A phenylalanine flanked by a tyrosine and an arginine is the landmark of this site, part of a helical patch rich in aromatic rings and leucines. The target is a DB domain-containing protein of unknown function from Tylenchina.

Its sequence is: MNIKRYFTVISLFLFVLNIKQVFGQHQLFPLFLQPPEPQFQSLPQKQPNGHTPNEKLKMCCATLNEADADCKNRFCDFSALSSNNVLFFLSTCNGRGPTVGQMWDCASTRADHSGCCSALGVQSGCMTYCETTNGVPTDYFRYLFCLHDFNKIRECFMYHLIDQPNLKGEL

Our starting minibinder, with 74 residues, is: NNMTREEQAAELKRLLEQILAIQLDQHEVKELEPIAAGVSPAILAELQEEYAELEAEYDVAEAKVIKLEAEMRQ

Here is the predicted structure of the unmutated complex.
């Protein structure tokens, strides 16, 4: 944090406390009445006799003949695509032809995940990674702040693939 | 151009981490601006100046990313 911003934050904090003491807690309407975030980590529905989301991702990636084989082997796995690892993925695989874009297409299935992402609280500036019908932004370095929401976005991609075909129509 | 692919990937990762840090600071400033606008024009002006400084830092880092990525494609 910049030292100037540190003092600015402290000044705003002290001023807001003084306002709350004067006006009471009008802004503290009931946050406890917010609907709970959806749970997406379990499969509550009967599975078809098809593939898991991770298997569907790997099957889609296997069709990517123009993508770098090492990158597909390392990163075509939803457990490998995490908030902690995505910078490593981008820095390793960007510049290897169409690899990153094609792997994103397999992960997102080029579907509109806006409903799921909004329900999980993905910030508005990151919804371009949720509405993927036209792909994701190629100027990815403008959106690195979205790493904080990346695991939520990934869960929406996985949730879609529970009962939907992958990009290549494979169930 | 004397860098190995591994060295280029490591330098790119360092630049992306720098950009992330700038963007997190920009986000914090943007969350504070509405609060400052309600309480102090002087504090709002300081936040806006800090945001402009962060944009300048971002432009420098972005130019380095674009240059490095062009080199990695050769």
């Amino acid at each position: 944090m910049n030292i100037k911003r540190y003092f600015t934050v402290i000044s705003l904090f002290l001023f807001v406390l003084n306002i709350k003491q004067v006006f009471g807690q009008h802004q503290l309407f009931p946050l406890f009445l917010q609907p709970p975030e959806p749970q997406f980590q379990s499969l509550p529905q009967k599975q078809p006799n098809g593939h898991t989301p991770n298997e569907k991702l790997k099957m889609c990636c296997a069709t990517l003949n123009e993508a770098d084989a090492d990158c597909k082997n390392r990163f075509c796995d939803f457990s490998a695509l995490s908030s902690n690892n995505v910078l490593f993925f981008l820095s390793t695989c960007n510049g290897r032809g169409p690899t990153v874009g094609q792997m994103w297409d397999c992960a997102s299935t080029r579907a509109d995940h806006s409903g799921c992402c909004s329900a999980l609280g993905v910030q508005s500036g990151c919804m371009t990674y949720c509405e993927t019908t036209n792909g994701v932004p190629t100027d990815y370095f403008r959106y690195l702040f979205c790493l904080h929401d990346f695991n939520k976005i990934r869960e929406c991609f996985m949730y879609h693939l529970i009962d939907q075909p992958n990009l290549k129509g494979e169930l | 151009n004397n860098m190995t692919r591994e060295e280029q990937a490591a330098e790119l990762k360092r630049l992306l981490e720098q950009i992330l840090a700038i963007q997190l600071d920009q986000h914090e400033v943007k969350e504070l601006e509405p609060i400052a606008a309600g309480v102090s024009p002087a504090i709002l002006a300081e936040l806006q100046e800090e945001y402009a400084e962060l944009e300048a830092e971002y432009d420098v880092a972005e130019a380095k990313v674009i240059k490095l990525e062009a080199e990695m494609r050769q």

Residues belong to the binder unless marked as the target's. Helix 1 lays leucines against target L87, S91 and L144, while helix 2 meets that landmark, target F141. Both helices bring acidic side chains to target R5. Every structure here, and every gain, loss or tie, is estimated by computation rather than measured.

What does I19V+A42E+E69D do to the starting design?

Prediction: Binding is predicted to be far weaker, and no reliable pose emerges. Originally, I19 rests on target L144, E69 hydrogen-bonds to target N94 and Y140, and A42 has no lasting contact. We cannot single out a cause, and the start remains the current lead.

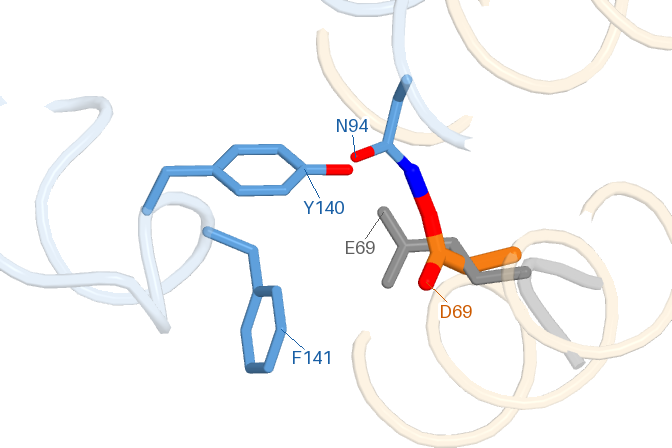
E69D near target N94, Y140 and F141, with the old side chain gray, the new one orange and target residues blue. In every panel, a dashed line is a polar contact in that particular model; the text follows the consensus of the predictions, so the two can differ.

How does K13L+I19V+A61V compare?

Prediction: This variant is predicted to bind more tightly and becomes the current lead. On helix 1, K13 lay against target F88 and S91, whereas L13 meets target L87 and F88. V19 still reaches target L144, and position 61 stays off the interface. Leucine plausibly suits those greasy neighbors better than a charged lysine, although this step does not isolate it.

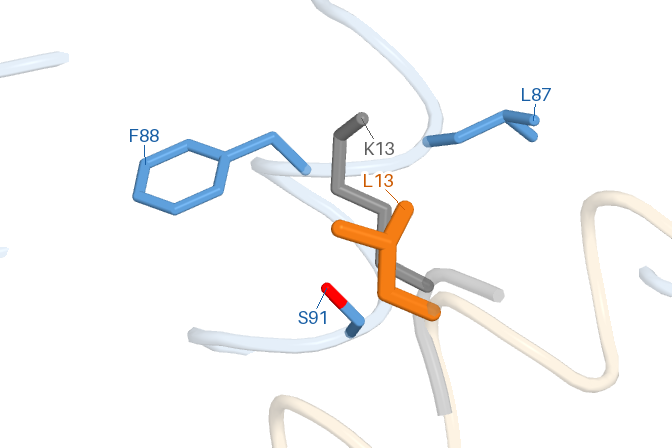
K13L beside target L87, F88 and S91.

What would you expect from L16I+E53R+V65A?

Prediction: The calculation strongly disfavors it and cannot place the binder with confidence. In the current lead, L16 sits against target Y140 and L144, V65 meets target F141, and E53 grazes target K4. Reshaped hydrophobic side chains or a new positive charge near lysine could be responsible.

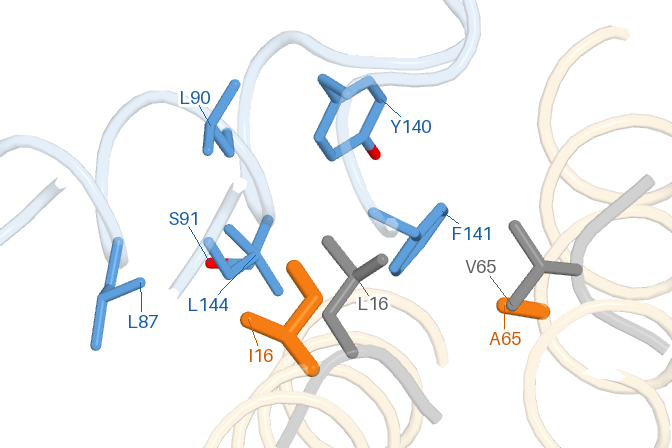
L16I and V65A with target Y140, F141 and L144.

And if the combination is L16I+V29L+E62P?

Prediction: Predicted binding is much weaker. The binder shifts, with I16 adding target L87 and S91 to its contacts and position 29 remaining marginal. P62 keeps target F141 but loses the salt bridge to target R142. Proline, lacking a backbone amide hydrogen, may also distort helix 2.

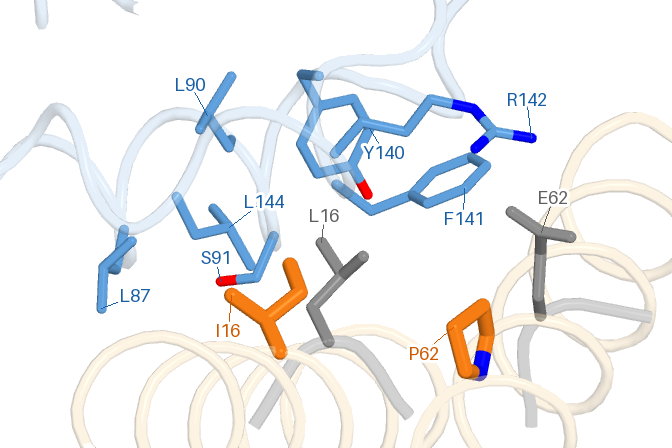
L16I and E62P with target L87, F141, R142 and L144.

Where does V19I+E62V+I66V take us?

Prediction: Predicted binding is essentially unchanged, so the current lead stays. I19 adds contact with target F141 and V62 retains it, while positions 65 and 66 lose it. The bridge to target R142 disappears as binder R5 forms one with target D68. Gains and losses may cancel.

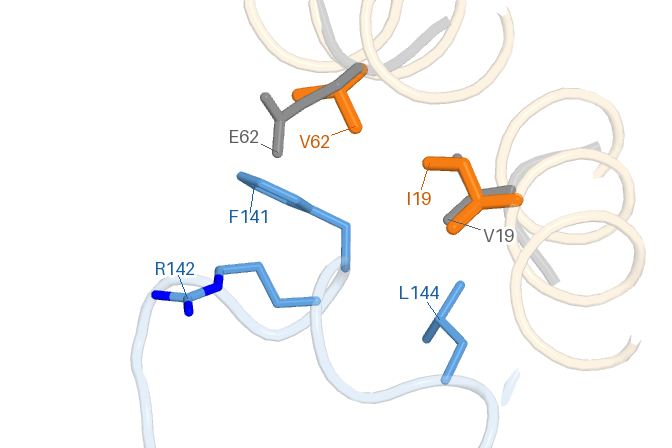
V19I and E62V around target F141, R142 and L144.

What happens with L24G+D25Y+E28W+E50M?

Prediction: This step is predicted to weaken binding. D25, E28 and E50 all formed salt bridges with target R5. Their uncharged replacements lie around target I10 in a shifted pose, suggesting that the acids helped position the binder. Position 24 has no steady contact either way, though glycine could loosen its helix.

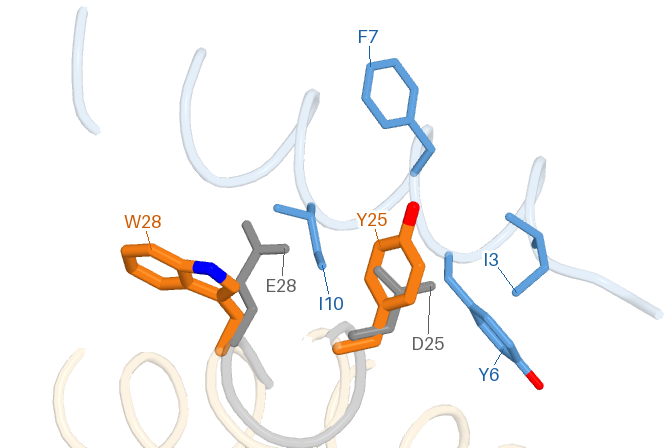
D25Y and E28W near target I3, Y6 and I10, with the old binder overlaid on the new pose.

How about A36H+V39P+V65A+E69K?

Prediction: The result is a poorer predicted binder. As the pose moves, positions 36 and 39 leave target L12 and F15, although A65 still meets target F141. K69 touches target N94 but lacks glutamate's hydrogen bonds to target N94 and Y140. Either the charge reversal or the proline in helix 1 could contribute.

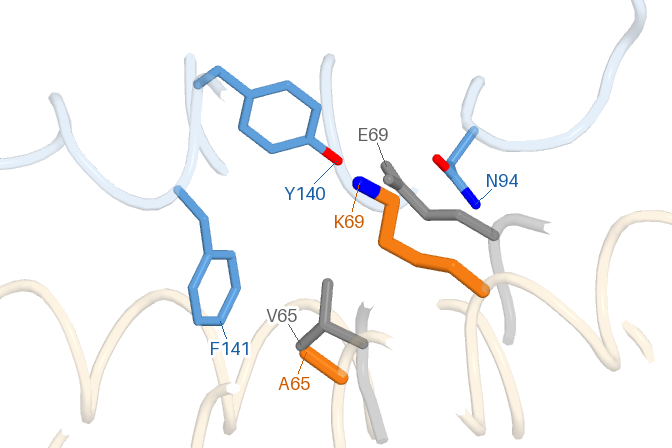
E69K and V65A beside target N94, Y140 and F141.

Which way does H27A+E69D go?

Prediction: The pair is predicted to strengthen binding, and both substitutions are carried forward. A27 gives up a faint contact with target Q123. The shorter D69 preserves the hydrogen bonds to target N94 and Y140 but no longer packs against the tyrosine. These contacts do not explain the gain.

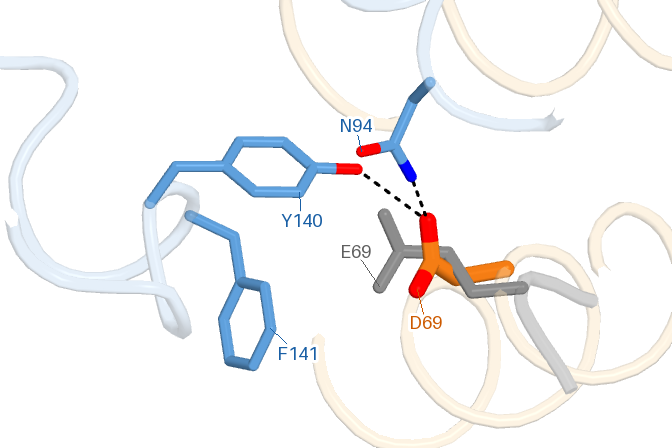
E69D with target N94, Y140 and F141.

What follows from Q23N+Y58Q+D69I?

Prediction: It is predicted to bind far more weakly, with no dependable pose. Q23, on helix 1, hydrogen-bonds to the backbone of target F141, R142, L144 and F145, and asparagine may be too short to do so. However, isoleucine also removes the hydrogen-bonding group at 69, and Y58 had brushed target F141 and R142, so the cause is uncertain.

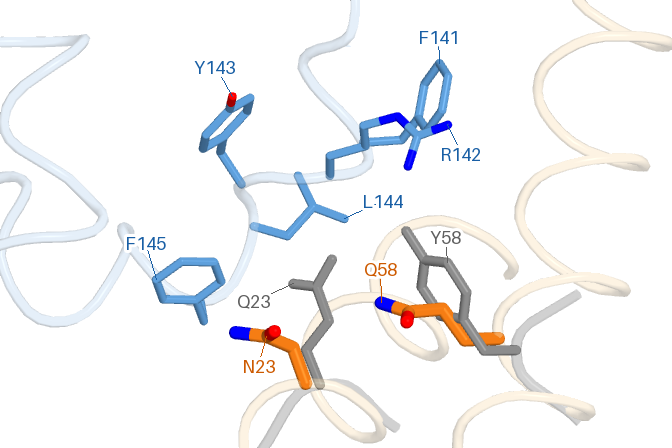
Q23N and Y58Q near target F141 through F145, with the variant overlaid on the earlier pose.

How would you rank Q26M+E33Q+A42E+E62M?

Prediction: This is a better predicted binder, and it becomes the current lead. Positions 26, 33 and 42 make no sustained contact before or after. M62 keeps target F141 while giving up the bridge to target R142. Elsewhere, L16 regains target L87, and D69 packs against target Y140. Flexible methionine may suit the aromatic surface, but the credit belongs to the group. Notice that every substitution from the first step is now present, which suggests that context matters.

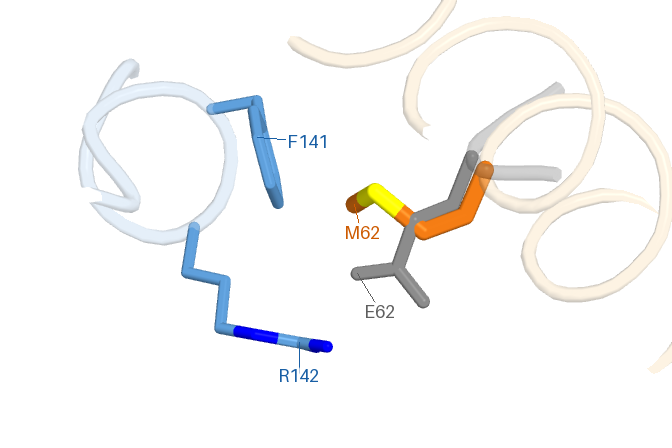
E62M beside target F141 and R142.

What does Q23Y+D69V bring?

Prediction: Predicted binding is far weaker, and the binder's placement is unresolved. A bulky ring probably cannot reproduce glutamine's hydrogen bonds to the target backbone, and valine's side chain offers none to target N94 or Y140. Again, both positions change together.

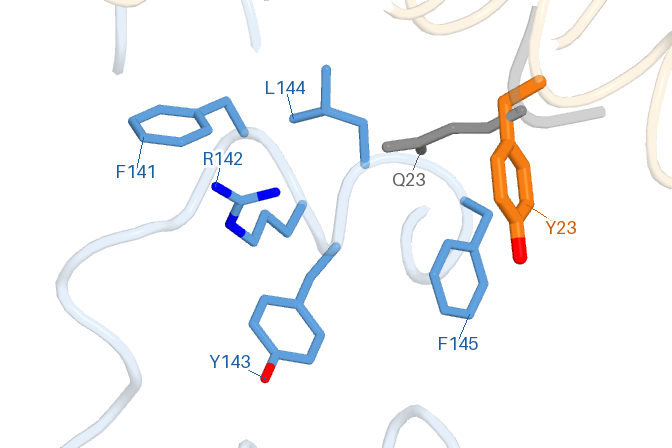
Q23Y near target F141 through F145, with the variant superimposed on the earlier pose.

What is your guess for E17Y+L24Y+D25M+E28N?

Prediction: It is heavily disfavored by the calculation. Y17 settles against target L87, but Y24 loses a light touch on target F145, and M25 and N28 abandon target R5. In the shifted pose, Q23 loses its bonds to target F141, R142 and L144. The added packing apparently cannot replace these polar contacts.

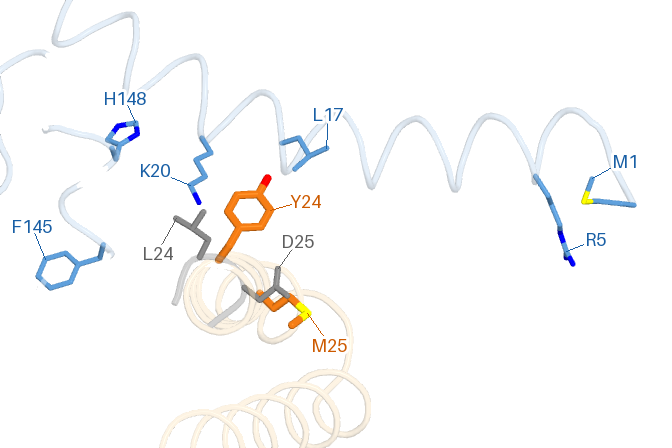
L24Y and D25M with target R5, F145 and H148.

How does L20V+Y58F fare?

Prediction: These substitutions are predicted to weaken binding greatly. Position 20 trades target L144 for target L147, and F58 loses the tyrosine's glancing contacts. Q23 again lets go of target F141, R142 and L144. Even conservative substitutions, it seems, can disturb a neighbor's hydrogen bonds.

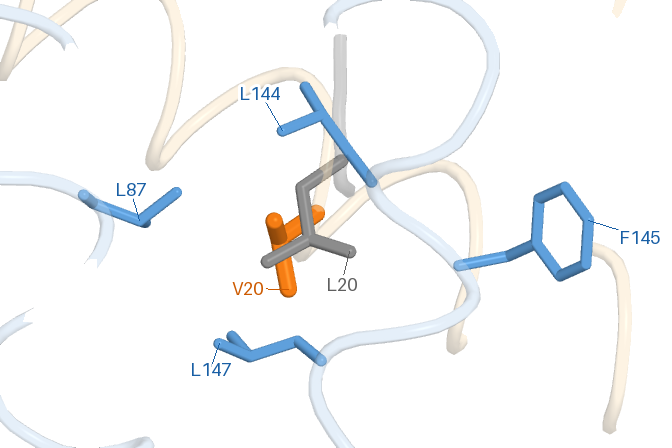
L20V among target L87, L144, F145 and L147.

What should we make of D25F+D69N+M72D?

Prediction: We get a much poorer predicted binder. The pose changes, and positions 25, 28 and 29 all leave target R5. N69 bonds to target N94 but no longer to target Y140, while position 72 stays peripheral. Losing the acids at 25 and 69 may unsettle separate parts of the interface.

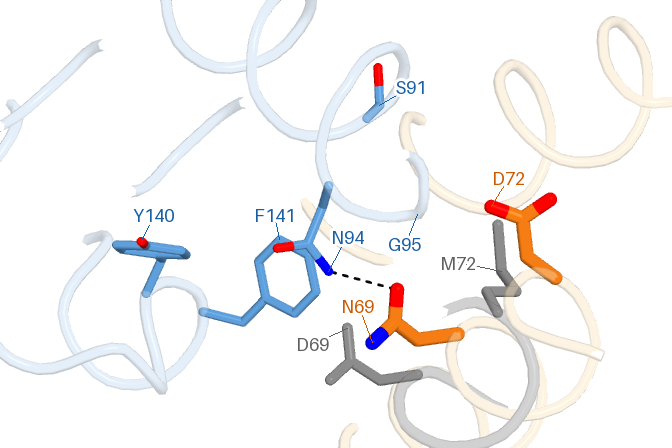
D69N and M72D near target N94, G95 and Y140.

And what of E17G+L24F+I43L+R73D?

Prediction: This variant is predicted to bind much more weakly. Position 43, which only grazed target T8, now lies against target L12 and F15, while positions 17, 24 and 73 shed faint contacts. The binder moves, and Q23 loses its bonds to target F141, R142 and L144, which probably outweighs the new packing.

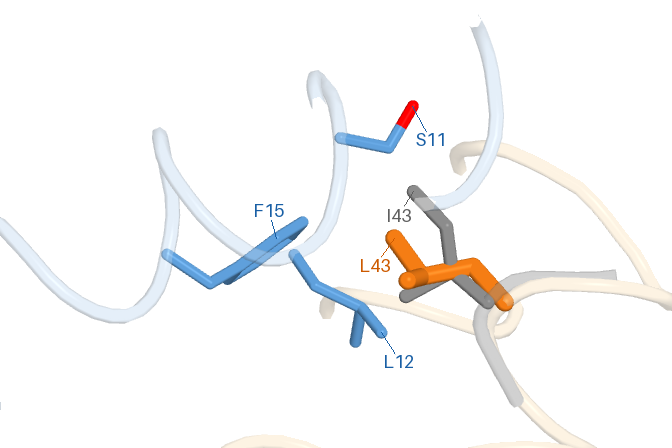
I43L near target S11, L12 and F15, with the old binder overlaid on the new pose.

The best design overall is a far better predicted binder than the start and has a confidently modelled interface. It carries K13L+I19V+Q26M+H27A+E33Q+A42E+A61V+E62M+E69D.

Its sequence is: NNMTREEQAAELLRLLEQVLAIQLDMAEVKELQPIAAGVSPEILAELQEEYAELEAEYDVVMAKVIKLDAEMRQ

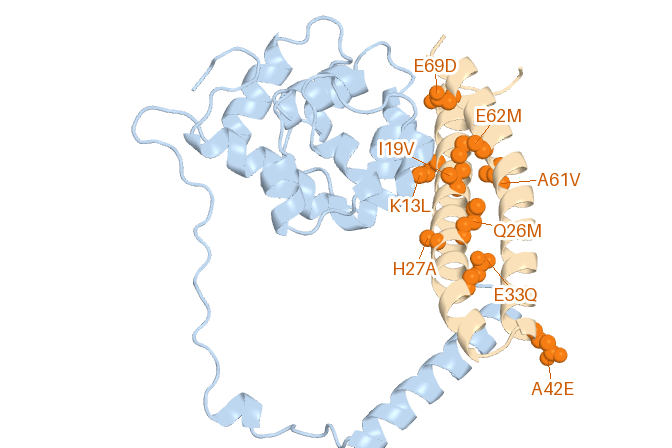
The final complex, with the target pale blue, the binder pale orange and side chains that differ from the start as orange spheres.

So what does this target want? Bearing in mind that substitutions always came in groups, the predictions favor a hydrophobic face on helix 1: leucines at 12, 13, 16 and 20, with valine or isoleucine at 19, covering target L87, F88, S91, Y140 and L144. On helix 2, they favor M62, V65 and I66 against target F141, while a salt bridge to target R142 appears dispensable.

Among polar contacts, they favor glutamine at 23 for the target backbone, acids at 25, 28 and 50 around target R5, and an acid at 69, aspartate in the best design, for target N94 and Y140. They argue against prolines within the helices, trading those acids for bulky hydrophobic groups, and any repacking that pulls Q23 from its backbone partners.